# Designing a nanobody against a hemerythrin-like protein

A methionine, with its flexible, nonpolar side chain, projects from a helix of our target, a hemerythrin-like domain-containing protein from Halieaceae. Around it lie other hydrophobic residues, several acidic ones and a loop.

Target sequence: MSIARGTATVNGTAVRPSSSQLIWQETQHQRLFELLDALAGEAELGEVLTELHRYAEEHFALEEAYMEALAFPERAPHCRAHEKFRAQLAEIDASNISDSAVREMTAMFLREWLTRHIYGIDKTLEAFILASDLK

Starting nanobody: QVQLVESGGGLVQPGGSLRLSCAASGFTSSLIFMNWYRQVPGQGLEWVTSILTESVTAYADSVKGRFTVSRDNPKSTVSLQMNSLKPEDTGVYYCMAQGLRRNFPDHWGQGTQVTVSS

Predicted complex (target, then binder):
């Protein structure tokens, strides 16, 4: 159970569907999934969690800036989804997930959440941005 | 004042089934692993299964295919369906809550006895 359903490693050509036509969004989504793969593996936990917190915040902040600048109609529920993820990340401490089974299960949970978000409500935001002058 | 109360233990013949329940209350965190452990006579504590969500579970090799863990978040209960029981499954089964947040200590129930015997 190393990879979430419908996804594969970056080395698996075209096995994880493109998440966005926006280069910045696609790049950030790819990095987030790479960090979750590292969380499930043997990478140094403190470093991976620190990077995950930082990169998730950068990603969400950029999307939120677009939503505000464009007056995105579904900004409120989208921001609420981001806040839920932020809160869940804040509940994860390296000292409590050092066991490999716990790491893997935690990564699976976060990956399922991100997959639903990225291929779900992020698609609506993507389309809205692509239709605007702010691309 | 986290409380965990196990129930559903009992005496059953080999090949039989039992369903254990763990009623949980008093949590201040939404991201909690619920675990089942068992104390087998003459041996230490043995991990049986863990559940974080209904889709994120793990099982010890000795129980895979026979035991199923599930979670009912509205009712704050975790259940362990035990099928095809064997004498070696005999023991005291404990529910344990493990938070992922700093300064959330492990919380243990009192245990429920499962006896598989002719």
């Amino acid at each position: 159970m190393s990879i979430a359903r419908g996804t594969a490693t970056v080395n698996g050509t075209a096995v994880r569907p493109s998440s966005s036509q926006l280069i910045w969004q696609e790049t950030q989504h790819q990095r987030l999934f790479e960090l979750l793969d590292a969380l499930a593996g043997e990478a140094e936990l403190g470093e991976v969690l620190t990077e995950l917190h930082r990169y998730a915040e950068e990603h969400f902040a950029l999307e939120e800036a677009y939503m505000e600048a464009l007056a995105f109609p579904e900004r409120a529920p989208h921001c609420r989804a981001h806040e839920k993820f932020r809160a869940q990340l804040a509940e994860i401490d390296a000292s409590n997930i050092s066991d490999s089974a716990v790491r893997e299960m935690t990564a699976m949970f976060l990956r399922e959440w991100l997959t639903r978000h990225i291929y779900g409500i992020d698609k609506t935001l993507e389309a809205f941005i692509l239709a605007s002058d702010l691309k | 004042q986290v409380q965990l109360v196990e129930s559903g233990g009992g005496l059953v013949q080999p090949g039989g089934s039992l369903r254990l329940s763990c009623a949980a209350s008093g949590f201040t965190s939404s991201l909690i692993f619920m675990n089942w452990y068992r104390q087998v006579p003459g041996q230490g504590l043995e991990w049986v299964t863990s559940i974080l969500t209904e889709s994120v579970t793990a099982y010890a090799d000795s129980v895979k295919g026979r035991f199923t863990v599930s979670r009912d978040n509205p009712k704050s209960t975790v259940s362990l369906q035990m099928n095809s029981l064997k004498p070696e499954d005999t023991g005291v089964y404990y529910c344990m809550a493990q938070g992922l947040r700093r300064n959330f200590p492990d919380h243990w129930g009192q245990g429920t006895q499962v006896t598989v015997s002719s």

Both chains are numbered sequentially, without an antibody numbering scheme. Structures and binding changes alike are computed by a model, and none is measured.

At the start, this methionine, Met105, meets binder Phe33 in CDR1 and Ser50, Val56 and Ala58 in CDR2. Nearby, target Phe109 meets binder Leu31, Leu52, Thr53 and Val56, while CDR3 runs along the target from Glu91 to Ile97. Each mutant is built from and compared with the baseline, the best design so far.

1. F33I in CDR1 and A58K in CDR2 together raise predicted affinity sharply, and this mutant becomes the baseline. Binder Ile33 keeps the phenylalanine's contacts with target Val102 and Met105, using a smaller side chain. Binder Lys58 rests against Met105 as the alanine does, but also forms a salt bridge with target Glu104. Elsewhere, binder Leu100 loses a backbone hydrogen bond to target Asn96. The new charge pair plausibly helps, though neither replacement is tested alone.

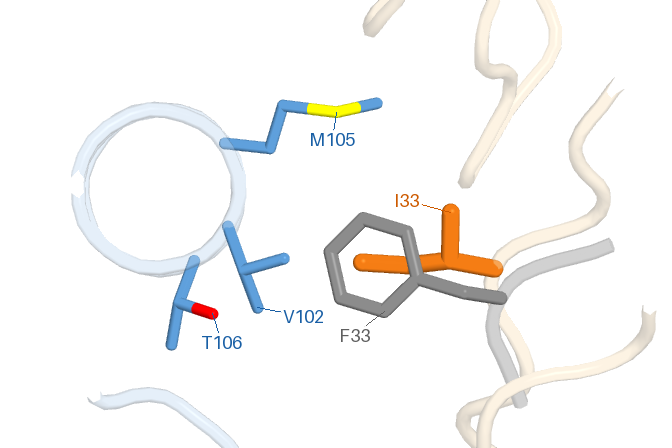
F33I beside target Val102, Met105 and Thr106, with the old side chain gray, the new one orange and target residues blue. Dashes in these pictures mark polar contacts in a single prediction; the text counts only contacts that most of the models share.

2. With T57D in CDR2 and G99Y in CDR3, predicted affinity falls, so the baseline stays. Binder Thr57 only grazes target Met105, and the aspartate grazes both Met105 and Met108, bringing a charge near nonpolar surface. Binder Tyr99 lacks the glycine's backbone hydrogen bond to target Asn96, although neighboring Leu100 regains its own. Binder Ile33 also loses its packing against Met105. Either replacement could be responsible.

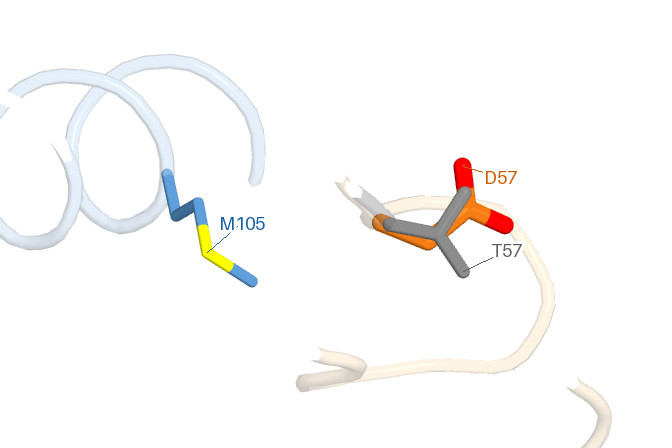
T57D shown with target Met105.

3. L31F in CDR1 and K58S in CDR2 send predicted affinity down steeply, and neither is kept. In the baseline, binder Leu31 nestles among target Gln88, Ile92 and Phe109, with a backbone hydrogen bond to Glu91. The model cannot place the mutant reliably, so we must reason from the old contacts. Phenylalanine may crowd that niche, and the short, neutral serine cannot reproduce the salt bridge to target Glu104.

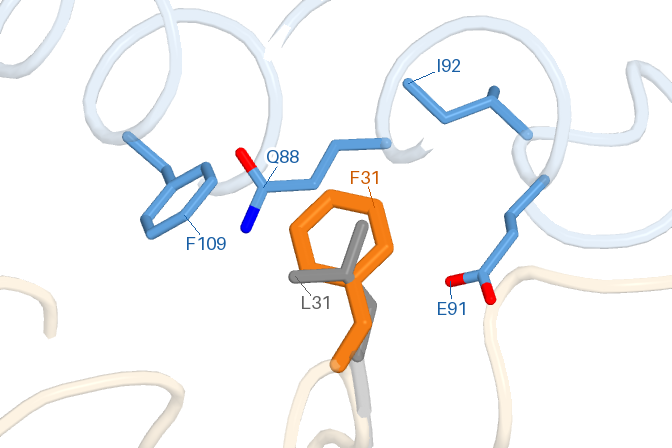
L31F among target Gln88, Glu91, Ile92 and Phe109.

4. I33P, alone in CDR1, causes a large fall in predicted affinity and is discarded. The isoleucine lies against target Val102 and Met105, whereas the proline mutant has no dependable binding geometry. Both phenylalanine and isoleucine make those contacts, so the position accepts some variety in shape. Proline probably fails because it restricts the backbone, removes an amide hydrogen and offers less reach.

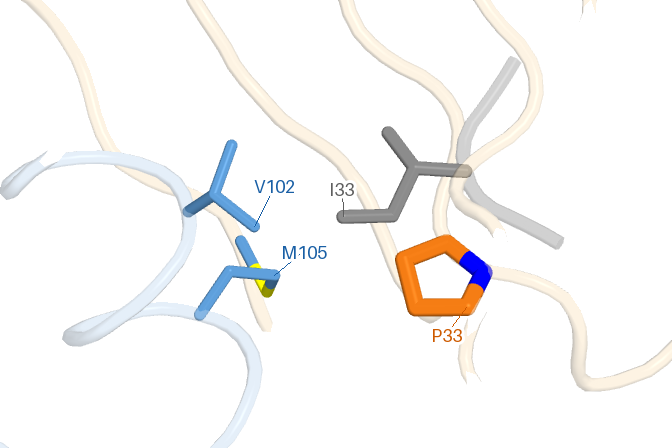
I33P next to target Val102 and Met105.

5. S29Y in CDR1 comes with L100N in CDR3, and predicted affinity falls far below the baseline, which stands. Binder Ser29 hydrogen-bonds to target Glu91, while binder Leu100 leans on target Ile97 and pairs backbones with Asp93. The mutant's contacts are too uncertain to read. Tyrosine may be too large for the serine's role, and polar asparagine is probably a poor partner for Ile97.

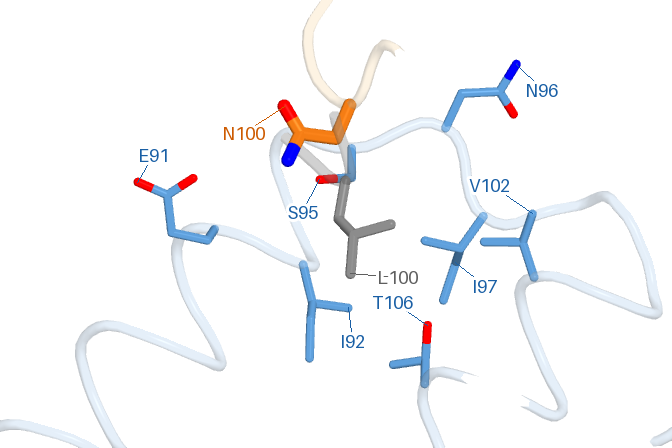
L100N with target residues including Ile92, Asn96, Ile97, Val102 and Thr106.

6. S55H in CDR2 leaves predicted affinity about level, and the baseline keeps serine. The serine's hydrogen bond to target Glu112 gives way to the histidine ring resting against the same residue. Either one contact compensates for the other, or this hydrogen bond contributes little.

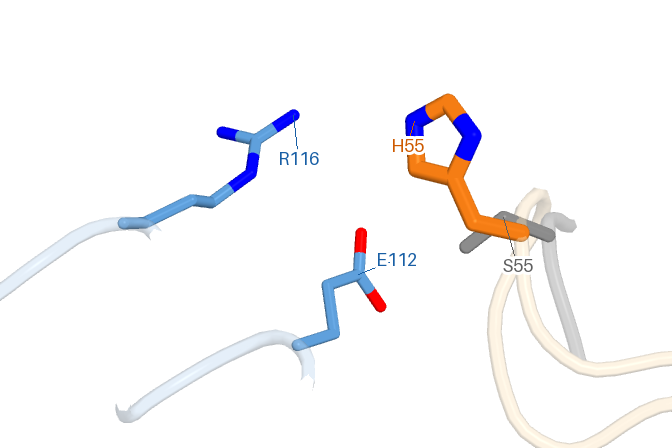
S55H near target Glu112 and Arg116.

7. Q98V, G99S and F104N, all in CDR3, lower predicted affinity and are not carried forward. Binder Val98 skims target Val102, as the glutamine does, and also Asn96. Binder Ser99 retains the backbone hydrogen bond to Asn96, and binder Asn104 adds one where the phenylalanine has only a faint contact. Binder Leu100 also gains target Thr106. These contacts do not explain the fall, which may reflect a cost in loop shape.

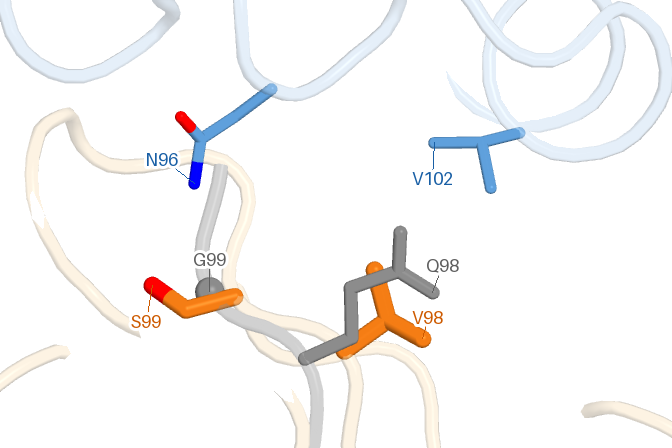
G99S and Q98V alongside target Asn96 and Val102.

8. When I33P in CDR1 joins R102G and D106K in CDR3, predicted affinity falls heavily, leaving the baseline unchanged. No trustworthy complex emerges. Glycine cannot make binder Arg102's salt bridge to target Asp93, while binder Asp106 has no stable target contact to lose. Since I33P alone already causes a large fall, we learn little about the other replacements.

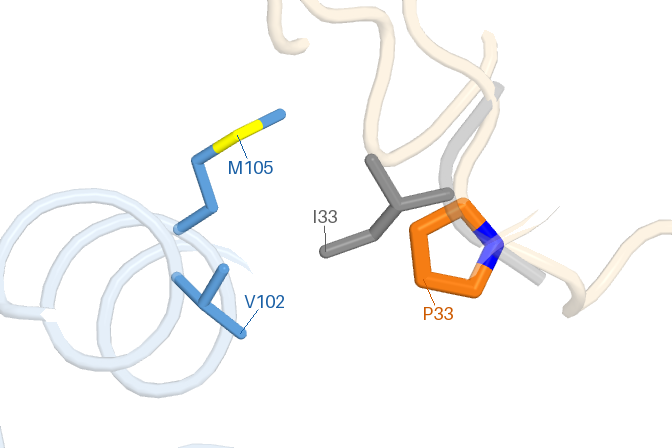
I33P with target Val102 and Met105, the mutant overlaid on the baseline's pose.

9. R101F in CDR3 makes predicted affinity rise and gives us a new baseline. The arginine lies against target Glu91 and has backbone hydrogen bonds with Glu91 and Asn96. The phenylalanine keeps only the packing against Glu91, and binder Leu31 loses its contact with target Ile92. The gain belongs to this single replacement, yet the contacts do not account for it. Perhaps a less flexible, uncharged side chain suits the loop.

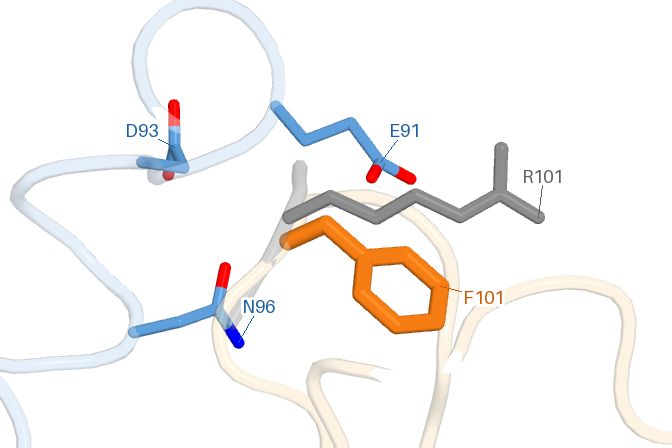
R101F beside target Glu91, Asp93 and Asn96.

10. Combining S50E and T57L in CDR2 with R102H in CDR3 brings a steep fall in predicted affinity, and all are dropped. In the baseline, binder Ser50 sits against target Met105, which binder Thr57 merely brushes. The mutant's placement is unresolved. Glutamate may force a charge against the methionine, and histidine, usually neutral, is a poor substitute for arginine in the salt bridge to target Asp93.

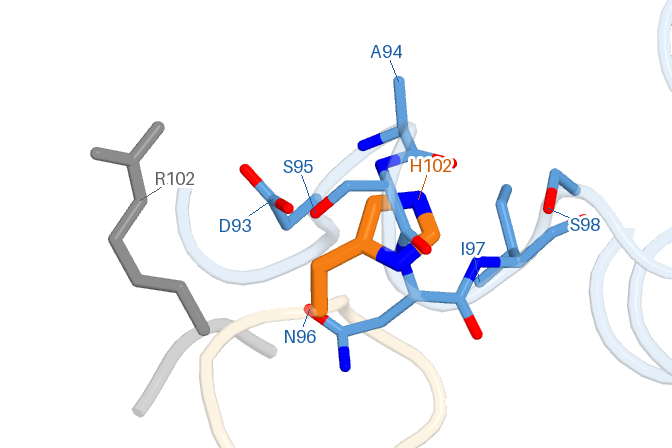
R102H by the target stretch from Asp93 to Ser98, with the mutant superimposed on the baseline's pose.

11. With I51V, L52F and K58R in CDR2, predicted affinity rises, and the mutant takes over as baseline. Binder Val51 stays at the fringe of target Met105, and binder Phe52 covers target Met105 and Phe109 as the leucine does. Binder Arg58 keeps the Met105 contact and the salt bridge to target Glu104, and now reaches Ala101. Binder Leu100 gains target Thr106, while binder Ile33 loses target Val102. An aromatic ring suits methionine and phenylalanine neighbors, and arginine preserves the positive charge, but the credit cannot be divided.

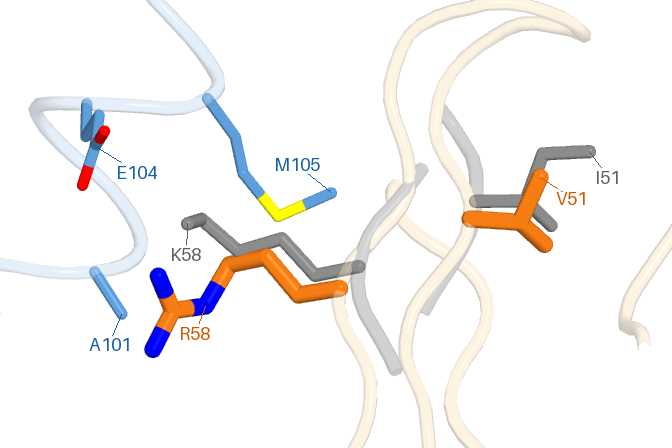
K58R and I51V with target Ala101, Glu104 and Met105.

12. L100P in CDR3 lowers predicted affinity greatly, so leucine stays. The leucine contacts target Ile97 and Thr106 and shares a backbone hydrogen bond with Asp93, but the model finds no convincing arrangement with proline. Proline may bend the loop away from that pairing and cover less nonpolar surface. The fall in the mutant containing L100N also fits a need for leucine's packing.

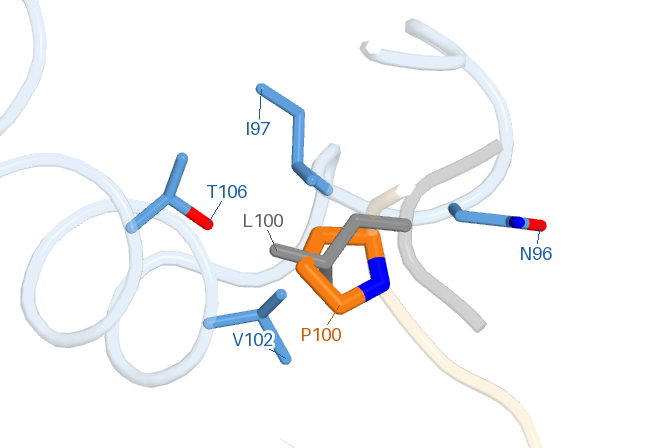
L100P among target Asn96, Ile97, Val102 and Thr106.

13. After Q98M in CDR3, predicted affinity falls, and the baseline holds. Both side chains make only glancing contact with target Val102, and binder Phe101 gains a backbone hydrogen bond to target Asn96, so the contacts leave the fall unexplained. Methionine here and valine in mutant 7 are both nonpolar, which suggests that the glutamine's amide may help organize CDR3.

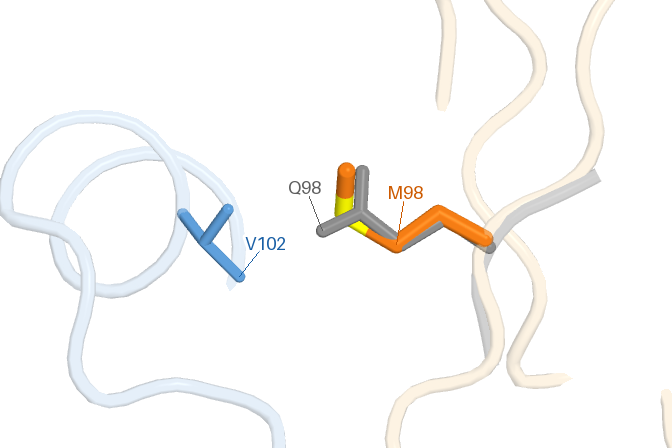
Q98M next to target Val102.

14. T53S in CDR2 makes little difference to predicted affinity and is not adopted. Serine keeps the threonine's contact with target Phe109 and adds a hydrogen bond to Glu112. Binder Phe52 gains target Thr106, while binder Leu31 loses Phe109. These shifts may cancel, and as in mutant 6, a hydrogen bond to Glu112 does not appear decisive.

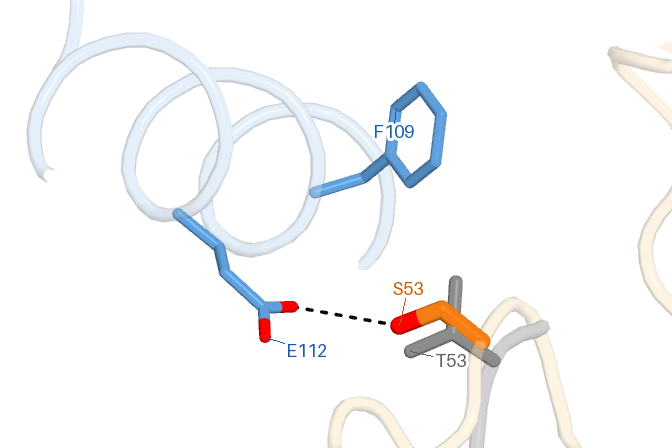
T53S beside target Phe109 and Glu112.

15. L31G in CDR1, F52W in CDR2 and F104T in CDR3 produce a sharp fall in predicted affinity, and the mutant is set aside. Its position on the target is uncertain. Glycine removes the side chain that meets target Gln88, Glu91 and Phe109, and tryptophan may overfill the space over Met105 and Phe109. Binder Phe104 has no persistent target contact, though it could support its own loop.

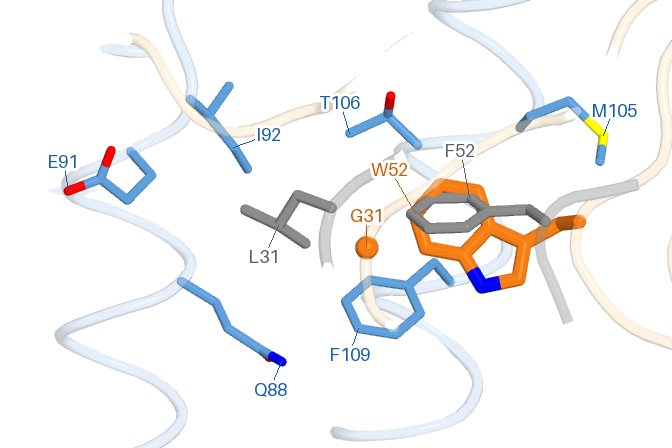
F52W and L31G with target residues including Gln88, Glu91, Met105 and Phe109.

The best design overall is mutant 11, which carries F33I, I51V, L52F, A58R and R101F relative to the start. Its predicted affinity is far higher than the starting nanobody's, and its interface is modelled with confidence.

Final nanobody: QVQLVESGGGLVQPGGSLRLSCAASGFTSSLIIMNWYRQVPGQGLEWVTSVFTESVTRYADSVKGRFTVSRDNPKSTVSLQMNSLKPEDTGVYYCMAQGLFRNFPDHWGQGTQVTVSS

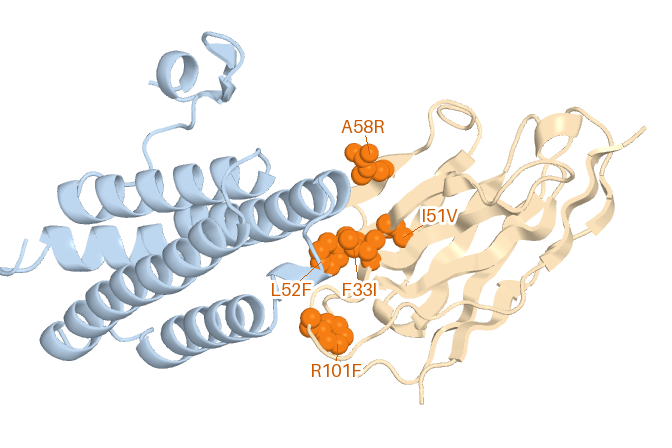
The final complex, with the target pale blue, the binder pale orange and side chains that differ from the start as orange spheres.

What does this target want from a binder? The predictions favor a largely nonpolar cover over target Met105 and Phe109, supplied by aliphatic binder Leu31, Ile33 and Val56 and aromatic Phe52, with small Ser50 and Thr53 alongside. They also favor designs with a long, positive side chain at binder position 58, facing target Glu104. Along the target's Glu91 to Ile97 stretch, the preferred binder has Ser29 for hydrogen bonding, Leu100 for packing and backbone pairing, Phe101 against Glu91 and Arg102 beside Asp93.

Binder positions 53 and 55 tolerate serine and histidine, respectively. Single replacements argue against proline at 33 or 100 and methionine at 98. Less certainly, because the evidence comes from combined replacements, the predictions discourage bulk at 29, a much larger or smaller residue at 31, tryptophan at 52, acidic residues at 50 or 57, and loss of the positive charge at 58 or 102.